# Fitting a helical minibinder to a Dps protein

A tryptophan, the only one at the site, lay on the target's last helix beside a methionine, while a neighbouring helix presented alanines and acidic side chains. The target was a DNA starvation/stationary phase protection protein (Dps) from the Terrabacteria group, and the binder had 64 residues.

Target sequence: MLESKLNNLLSDYVVLSHKTQNFHWYVKGTGFFAAHAALETLYDQTFDTIDEIAEQILMVGGKPVASLAEFAKLASIEEAPAQYIEPIEAYGILKADYEKVLAEVKDVKAAAEEAGVDLIAGAMDELIASLSKSVWMLSQSLL

Starting binder: SMRREMLKMKIRKTKQNIVDVEAEAKTASPKLRVFIGIVIQMNFEKLARLKRKLAEVEEELRNQ

A model of the two together, with the target as the first chain:
């Protein structure tokens, strides 16, 4: 069902956003300044997207999940522990997470198209573009 | 307004990130320098978006 898929996606963005912020706080070592800046940008982007998804759920008559406990329950993205991390390791973890969310967004788009919900399908196209760029950027960090 | 001041603060942070990353490039390995170029581009694009948003907020305030 489209609403439940959107709430899973919303929850994954909440966890991903905080995880990116966790890595922004804890990154250390070679390439620190590049990592600190890149992680900040990724955090800002994912954080802004949370509000967009929640508002889209409301616009189509749904009810967004709105508590941290429920976000953690629904999310498939795993949190990171509070510990220092090297940039290369953080990028690898985030790339895998972004690929998972990208696949999830494509699944939500397909469900929205089947349901005839143009607002959501269009919103998912924008997320696909953004996530694809981030996956490419993270891939460059790992070469 | 609070929104205007938040955007100004984000602009300052983004400019500082570019300065710091450019300094890092001077001693970076070839692989790190390639990634640094990408990070610099990301931050310039972010800076452009923030400046456009700030201009919109300032226009709205002038028209109130």
């Amino acid at each position: 069902m489209l609403e439940s898929k959107l709430n899973n996606l919303l929850s994954d963005y909440v966890v991903l956003s905080h995880k990116t912020q966790n890595f922004h706080w804890y990154v250390k070592g070679t390439g620190f300044f590049a990592a600190h800046a890149a992680l900040e940008t990724l955090y800002d982007q994912t954080f802004d997207t949370i509000d967009e998804i929640a508002e889209q759920i409301l616009m189509v008559g749904g009810k967004p999940v709105a508590s941290l406990a429920e976000f953690a329950k629904l999310a498939s993205i795993e949190e990171a522990p509070a510990q220092y991390i090297e940039p290369i390791e953080a990028y690898g973890i985030l790339k895998a997470d972004y690929e998972k969310v990208l696949a999830e967004v494509k699944d939500v788009k397909a469900a929205a198209e089947e349901a005839g919900v143009d607002l959501i399908a269009g919103a998912m196209d924008e997320l696909i573009a953004s996530l694809s760029k981030s996956v490419w950027m993270l891939s460059q960090s790992l070469l | 307004s609070m929104r205007r001041e938040m955007l100004k603060m984000k602009i300052r942070k983004t400019k500082q990130n570019i300065v710091d990353v450019e300094a890092e490039a001077k001693t970076a390995s070839p692989k790190l320098r390639v990634f640094i170029g990408i990070v610099i581009q990301m931050n310039f694009e972010k800076l452009a978006r923030l400046k456009r948003k700030l201009a919109e907020v300032e226009e709205e305030l002038r028209n109130q």

All structures were computer models, and effects on binding were predicted by scoring them, not measured. Each mutant was made from the best design so far and compared with it. Replacements always refer to the binder.

## The helix start from G31 to A34

The first mutant was E24S/K31D/R49H. Binder E24 had rested against target G31 and F33 and hydrogen-bonded to the backbone of F32, F33 and A34. K31 had bonded to the backbone of target L143, and R49 had grazed Q45. The predicted loss was large, and the model could not place the binder reliably. A carboxylate suits the exposed amide groups at the start of a helix, which serine may have been too short to reach, but the other replacements could also have contributed.

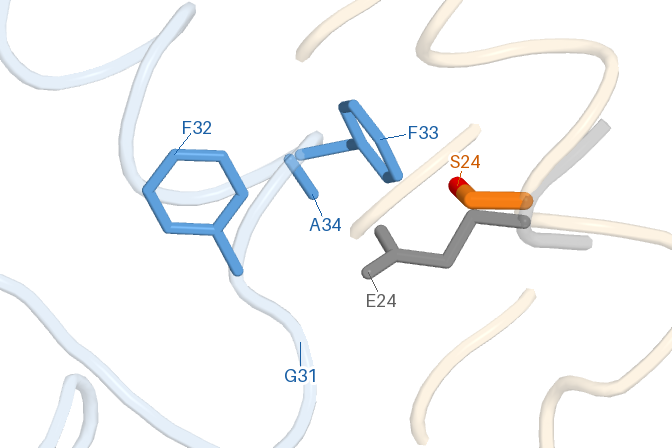
E24S beside target G31, F32, F33 and A34, with the old side chain gray, the new one orange and target residues blue. Only one of the repeated predictions is pictured each time, with dashes for its possible hydrogen bonds; the text goes by what most predictions agree on, which may be fewer bonds.

L32A shortened a leucine that had leaned on target G31. The mutant was inferior by the score. Alanine made no lasting contact, although binder F35 picked up target Q140. Glycine leaves its backbone exposed, and covering it probably required a longer side chain.

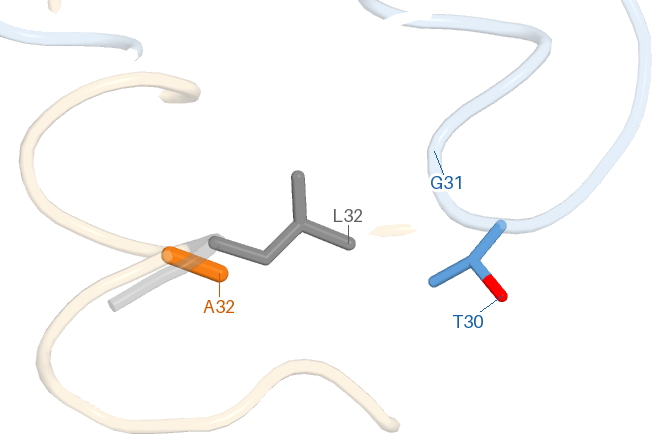
L32A near target T30 and G31.

E24Y/F35E/V39L altered the backbone-bonding glutamate, a phenylalanine lying against target A34, Y91, M137 and S141, and a valine facing A34 and A38. It came out far behind in the prediction, with no dependable pose. Losing the hydrogen bonds, putting charge in a largely nonpolar patch and crowding the alanines were all plausible causes.

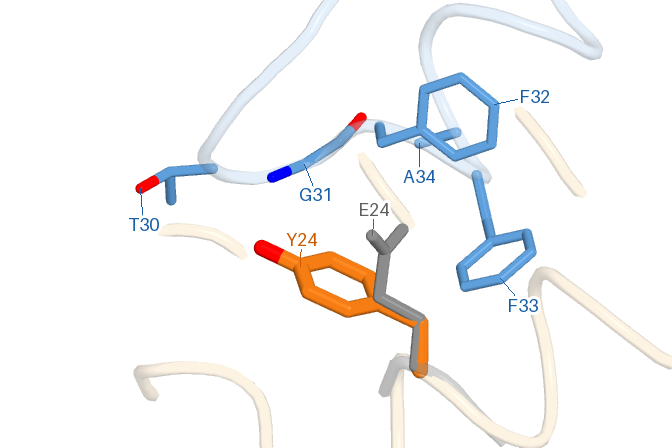
E24Y, laid onto the earlier design's pose, with target T30 to A34.

## The patch around Y91 and M137

K13G/F35Y/R49Q replaced a lysine paired with target E40, the phenylalanine on this patch, and the arginine near Q45. It was less likely to bind, by the model. Y35 touched target Y91, M137, Q140 and S141, but neither G13 nor Q49 held a partner. Since the ring stayed on the patch, the lost salt bridge or glycine's weak helix propensity may have been responsible.

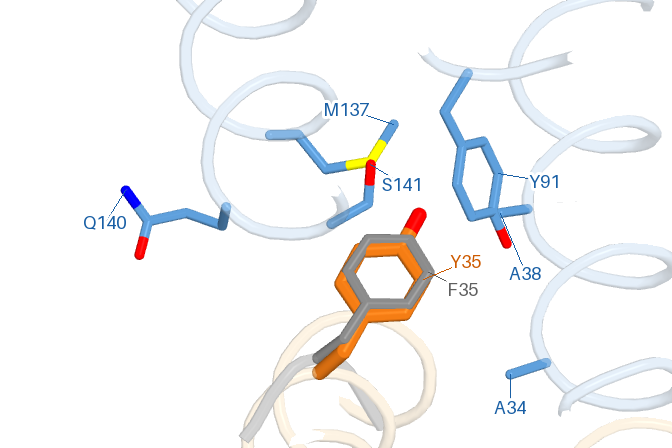
F35Y among target A34, Y91, M137, Q140 and S141.

F35Q changed that phenylalanine alone, which had reached from target A34 to Y91, M137 and S141. The replacement was expected to reduce affinity. Glutamine hydrogen-bonded to Y91 and kept S141 but left A34 and M137. Binder I38 also lost target W136, while binder M42 gained A38 and L42. The new bond apparently did not repay the lost nonpolar contact.

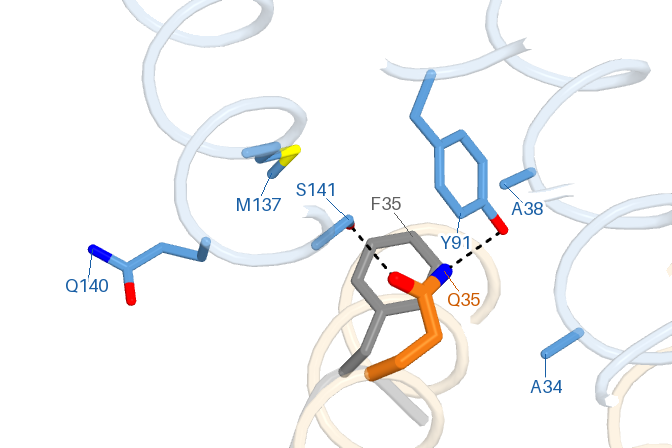
F35Q with target A34, Y91, M137 and S141.

In I38Q/V39Y/K46E, the isoleucine had lain across target W136, M137 and Q140, the valine against A34 and A38, and the lysine had formed salt bridges with E40 and D44. The result was a large predicted loss, and the binding mode became uncertain. Glutamate would face like charges, tyrosine might not fit against the alanines, and glutamine would cover the tryptophan with a polar group. Their effects could not be separated.

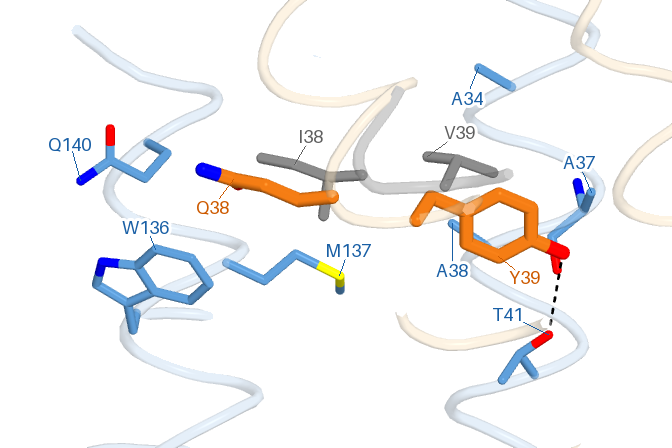
V39Y and I38Q near target A34, A38, W136, M137 and Q140.

K31E/V39I/E45R enlarged the same valine and reversed two charges, at the lysine bonded to target L143 and the glutamate paired with K133. This mutant was far inferior by the score and had no trustworthy pose. Repulsion seemed a reasonable explanation, because L143 ends the target chain and K133 is positive, though the added bulk may also have mattered.

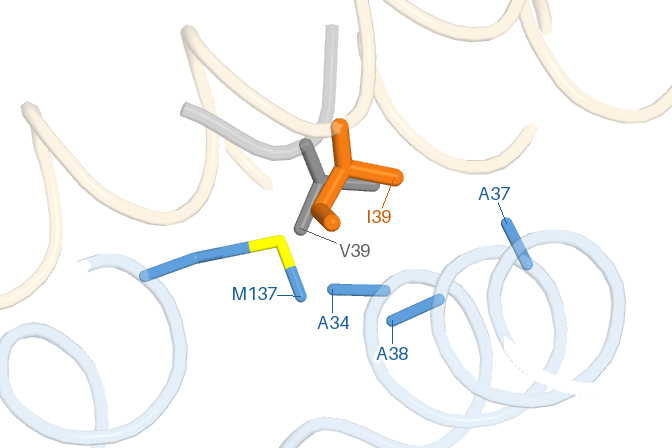
V39I facing target A34, A37, A38 and M137.

## The acidic face and its nonpolar neighbours

K46H replaced only the lysine bridging target E40 and D44. It came out ahead in the prediction and became the best design so far. Histidine sat against T41 and D44 and hydrogen-bonded to D44. Binder M42 gained target A38 and L42, and F35 gained Q140. A compact ring may have let the helices settle together, outweighing the exposed salt bridges.

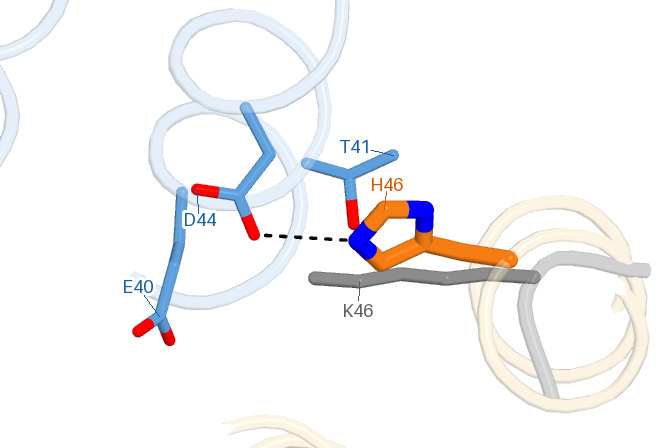
K46H beside target E40, T41 and D44.

K10R/K31R/F35V changed a lysine just brushing target D44, the lysine at L143, and the phenylalanine now covering Y91, M137, Q140 and S141. Predicted affinity was essentially unchanged, and the mutant was not kept. R10 formed a salt bridge with target D48 and R31 retained L143, but V35 reached only S141. Binder V21 and I38 lost target F33 and W136, respectively. The added ion pair may have offset the poorer packing.

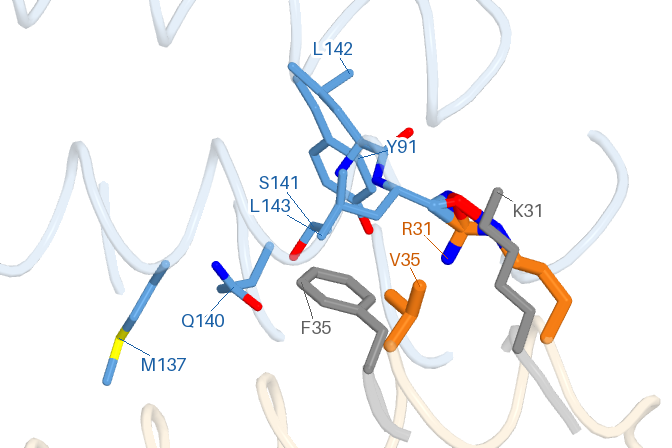
F35V and K31R with target Y91, M137, S141 and L143.

N17F replaced an asparagine that had touched target A37 and hydrogen-bonded to E40. The mutant was less likely to bind, by the model. The ring contacted H36, A37 and E40, but probably covered the carboxylate without giving it a bonding partner.

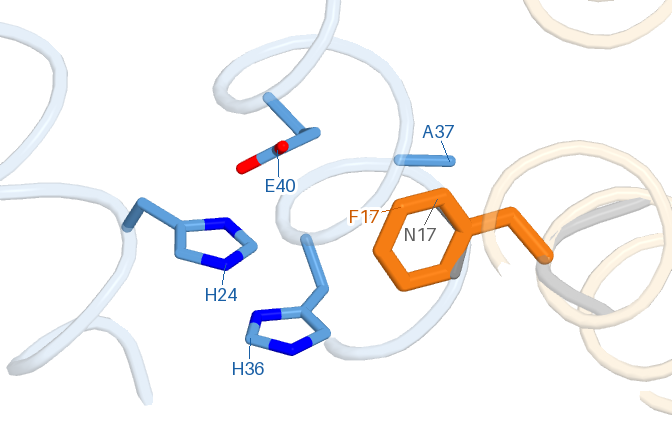
N17F near target H36, A37 and E40.

K53A removed a lysine paired with target D48. The mutant was level by the score and was set aside. Alanine had no stable partner and binder K31 lost its packing against L143, but K10 now formed a salt bridge with target D44. The D48 pair was perhaps dispensable, or compensated for.

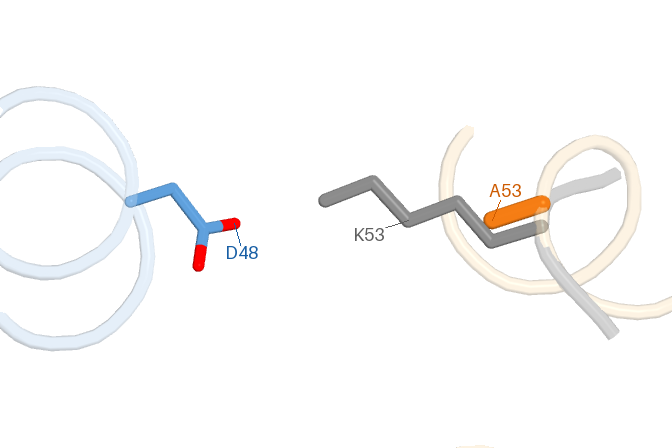
K53A opposite target D48.

E24A/K31S/I38F shortened the residues bonded to the target backbone at F32 to A34 and at L143, and enlarged the isoleucine on W136 and Q140. It was expected to reduce affinity sharply, and no convincing complex emerged. Weakening both backbone anchors could have accounted for this, leaving the effect of F38 unknown.

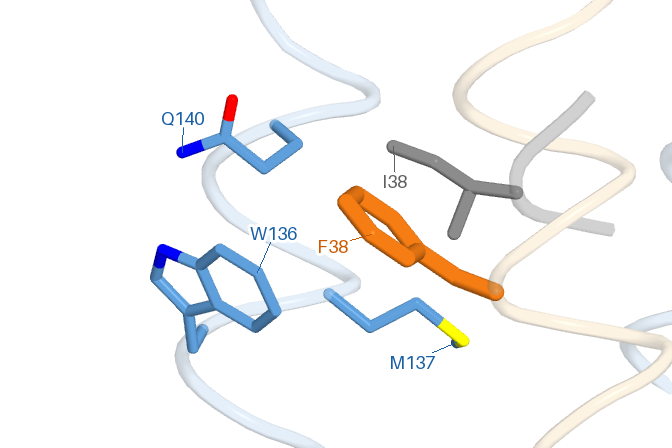
I38F beside target W136, M137 and Q140.

K10R/K13R/M42F changed the lysines near target D44 and E40, along with a methionine nestled among A38, T41, L42 and M137. It gave a predicted gain, and all three replacements were carried forward. R10 formed salt bridges with target D44 and D48, and R13 with E40 and D44. F42 exchanged A38 for K133, and binder N43 gained target A37. Arginine's broad charged group can span neighbouring carboxylates, and the ring may have filled the space between the target helices, but credit belonged to the set.

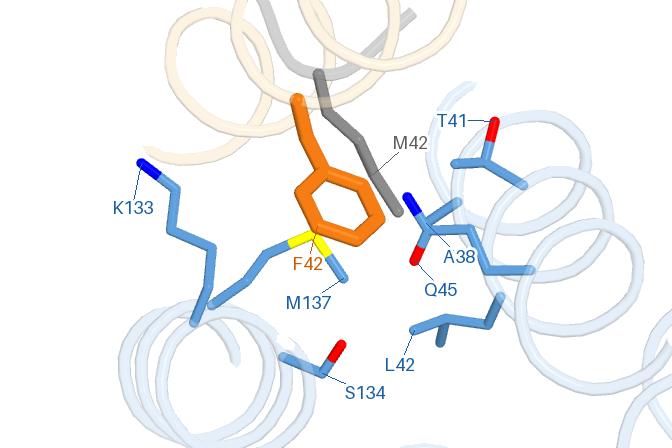
M42F among target A38, T41, L42, K133 and M137.

## The rim from G31 to the chain end

E24V/L32F/F42M altered the glutamate at the target's helix start, the leucine on G31, and the phenylalanine on T41, L42, K133 and M137. It fell far behind in the prediction. V24 touched only target F33 and made no backbone bonds, while binder V21 lost F33 and A34, and N43 lost A37. Binder F32 still covered G31, and M42 resumed its earlier contacts. Because methionine had served in previous designs, suspicion fell mainly on E24V, though it was not tested alone.

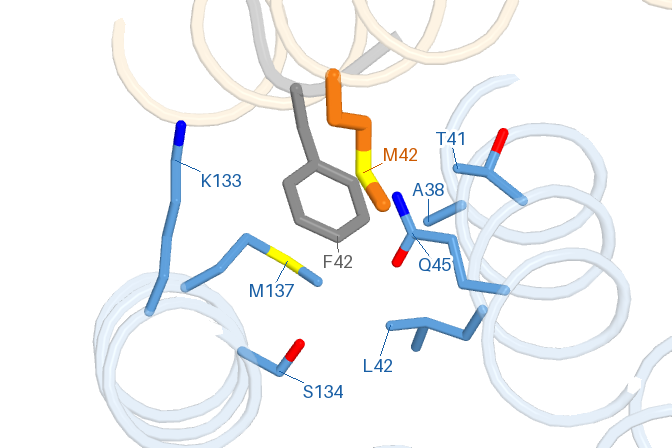
F42M with target A38, T41, L42, K133 and M137.

K31R/V34R/L50M replaced the lysine on target L143, a valine with no regular partner, and a leucine at the fringe of D44. The mutant was superior by the score and became the best design so far. R31 hydrogen-bonded to the target backbone at both L142 and L143, and R10 added packing against D44. R34 stayed free, and M50 scarcely met D44. The wider grip on the chain end was a plausible cause, although R31 had not made that extra bond in the earlier mutant containing it.

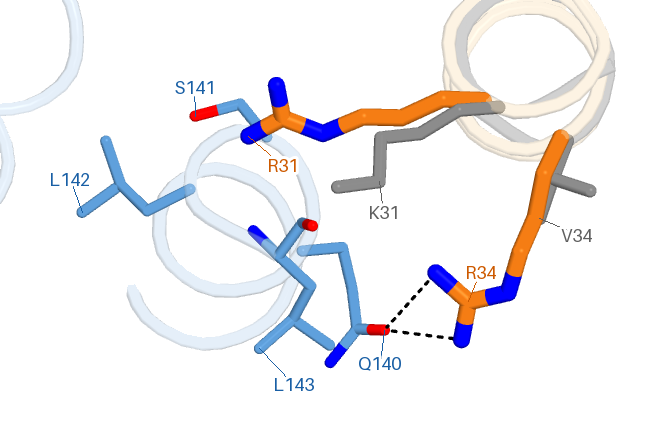
K31R and V34R near target Q140 to L143.

L32A/R34E/I38L changed the leucine on target G31, the unpaired arginine, and the isoleucine on W136, M137 and Q140. The outcome was a predicted loss. Neither A32 nor E34 held a contact, L38 missed target M137, and binder F42 lost K133. L32A had been unfavorable by itself and probably contributed again.

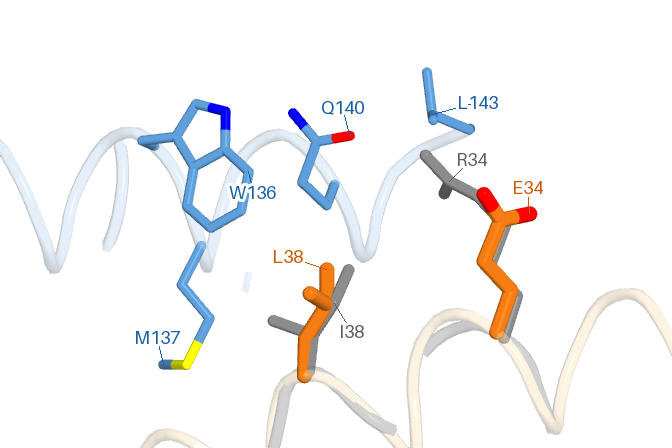
I38L and R34E near target W136, M137, Q140 and L143.

## The interface as a whole

The best design overall carried K10R/K13R/K31R/V34R/M42F/K46H/L50M. It came out far ahead of the starting binder in the prediction, with a confidently modelled interface.

Final binder: SMRREMLKMRIRRTKQNIVDVEAEAKTASPRLRRFIGIVIQFNFEHLARMKRKLAEVEEELRNQ

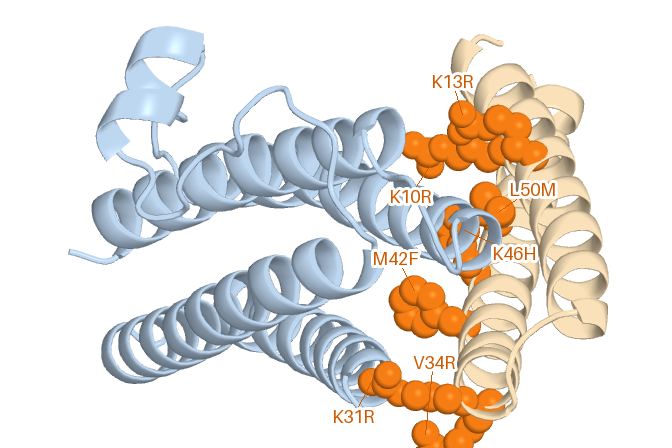
The final complex, with the target pale blue, the binder pale orange and the side chains that differ from the start as orange spheres.

The predictions favored a nonpolar centre on the binder: F35 against target Y91 and M137, I38 on W136, a small V39 against the alanines, and F42 between T41 and M137. At the rim, they favored E24 bonded to the target's helix start, L32 covering G31, and a basic residue at binder position 31 holding the chain end. Target E40, D44 and D48 were best met by hydrogen-bond donors, namely binder R10, R13, N17 and H46, while E45 paired with target K133.

The single replacements argued against alanine at binder position 32, glutamine at 35 and phenylalanine at 17. Replacing E24, enlarging V39 or putting an acid at binder position 31 always accompanied large predicted losses. These changes appeared best avoided, although each was seen only in combination with others.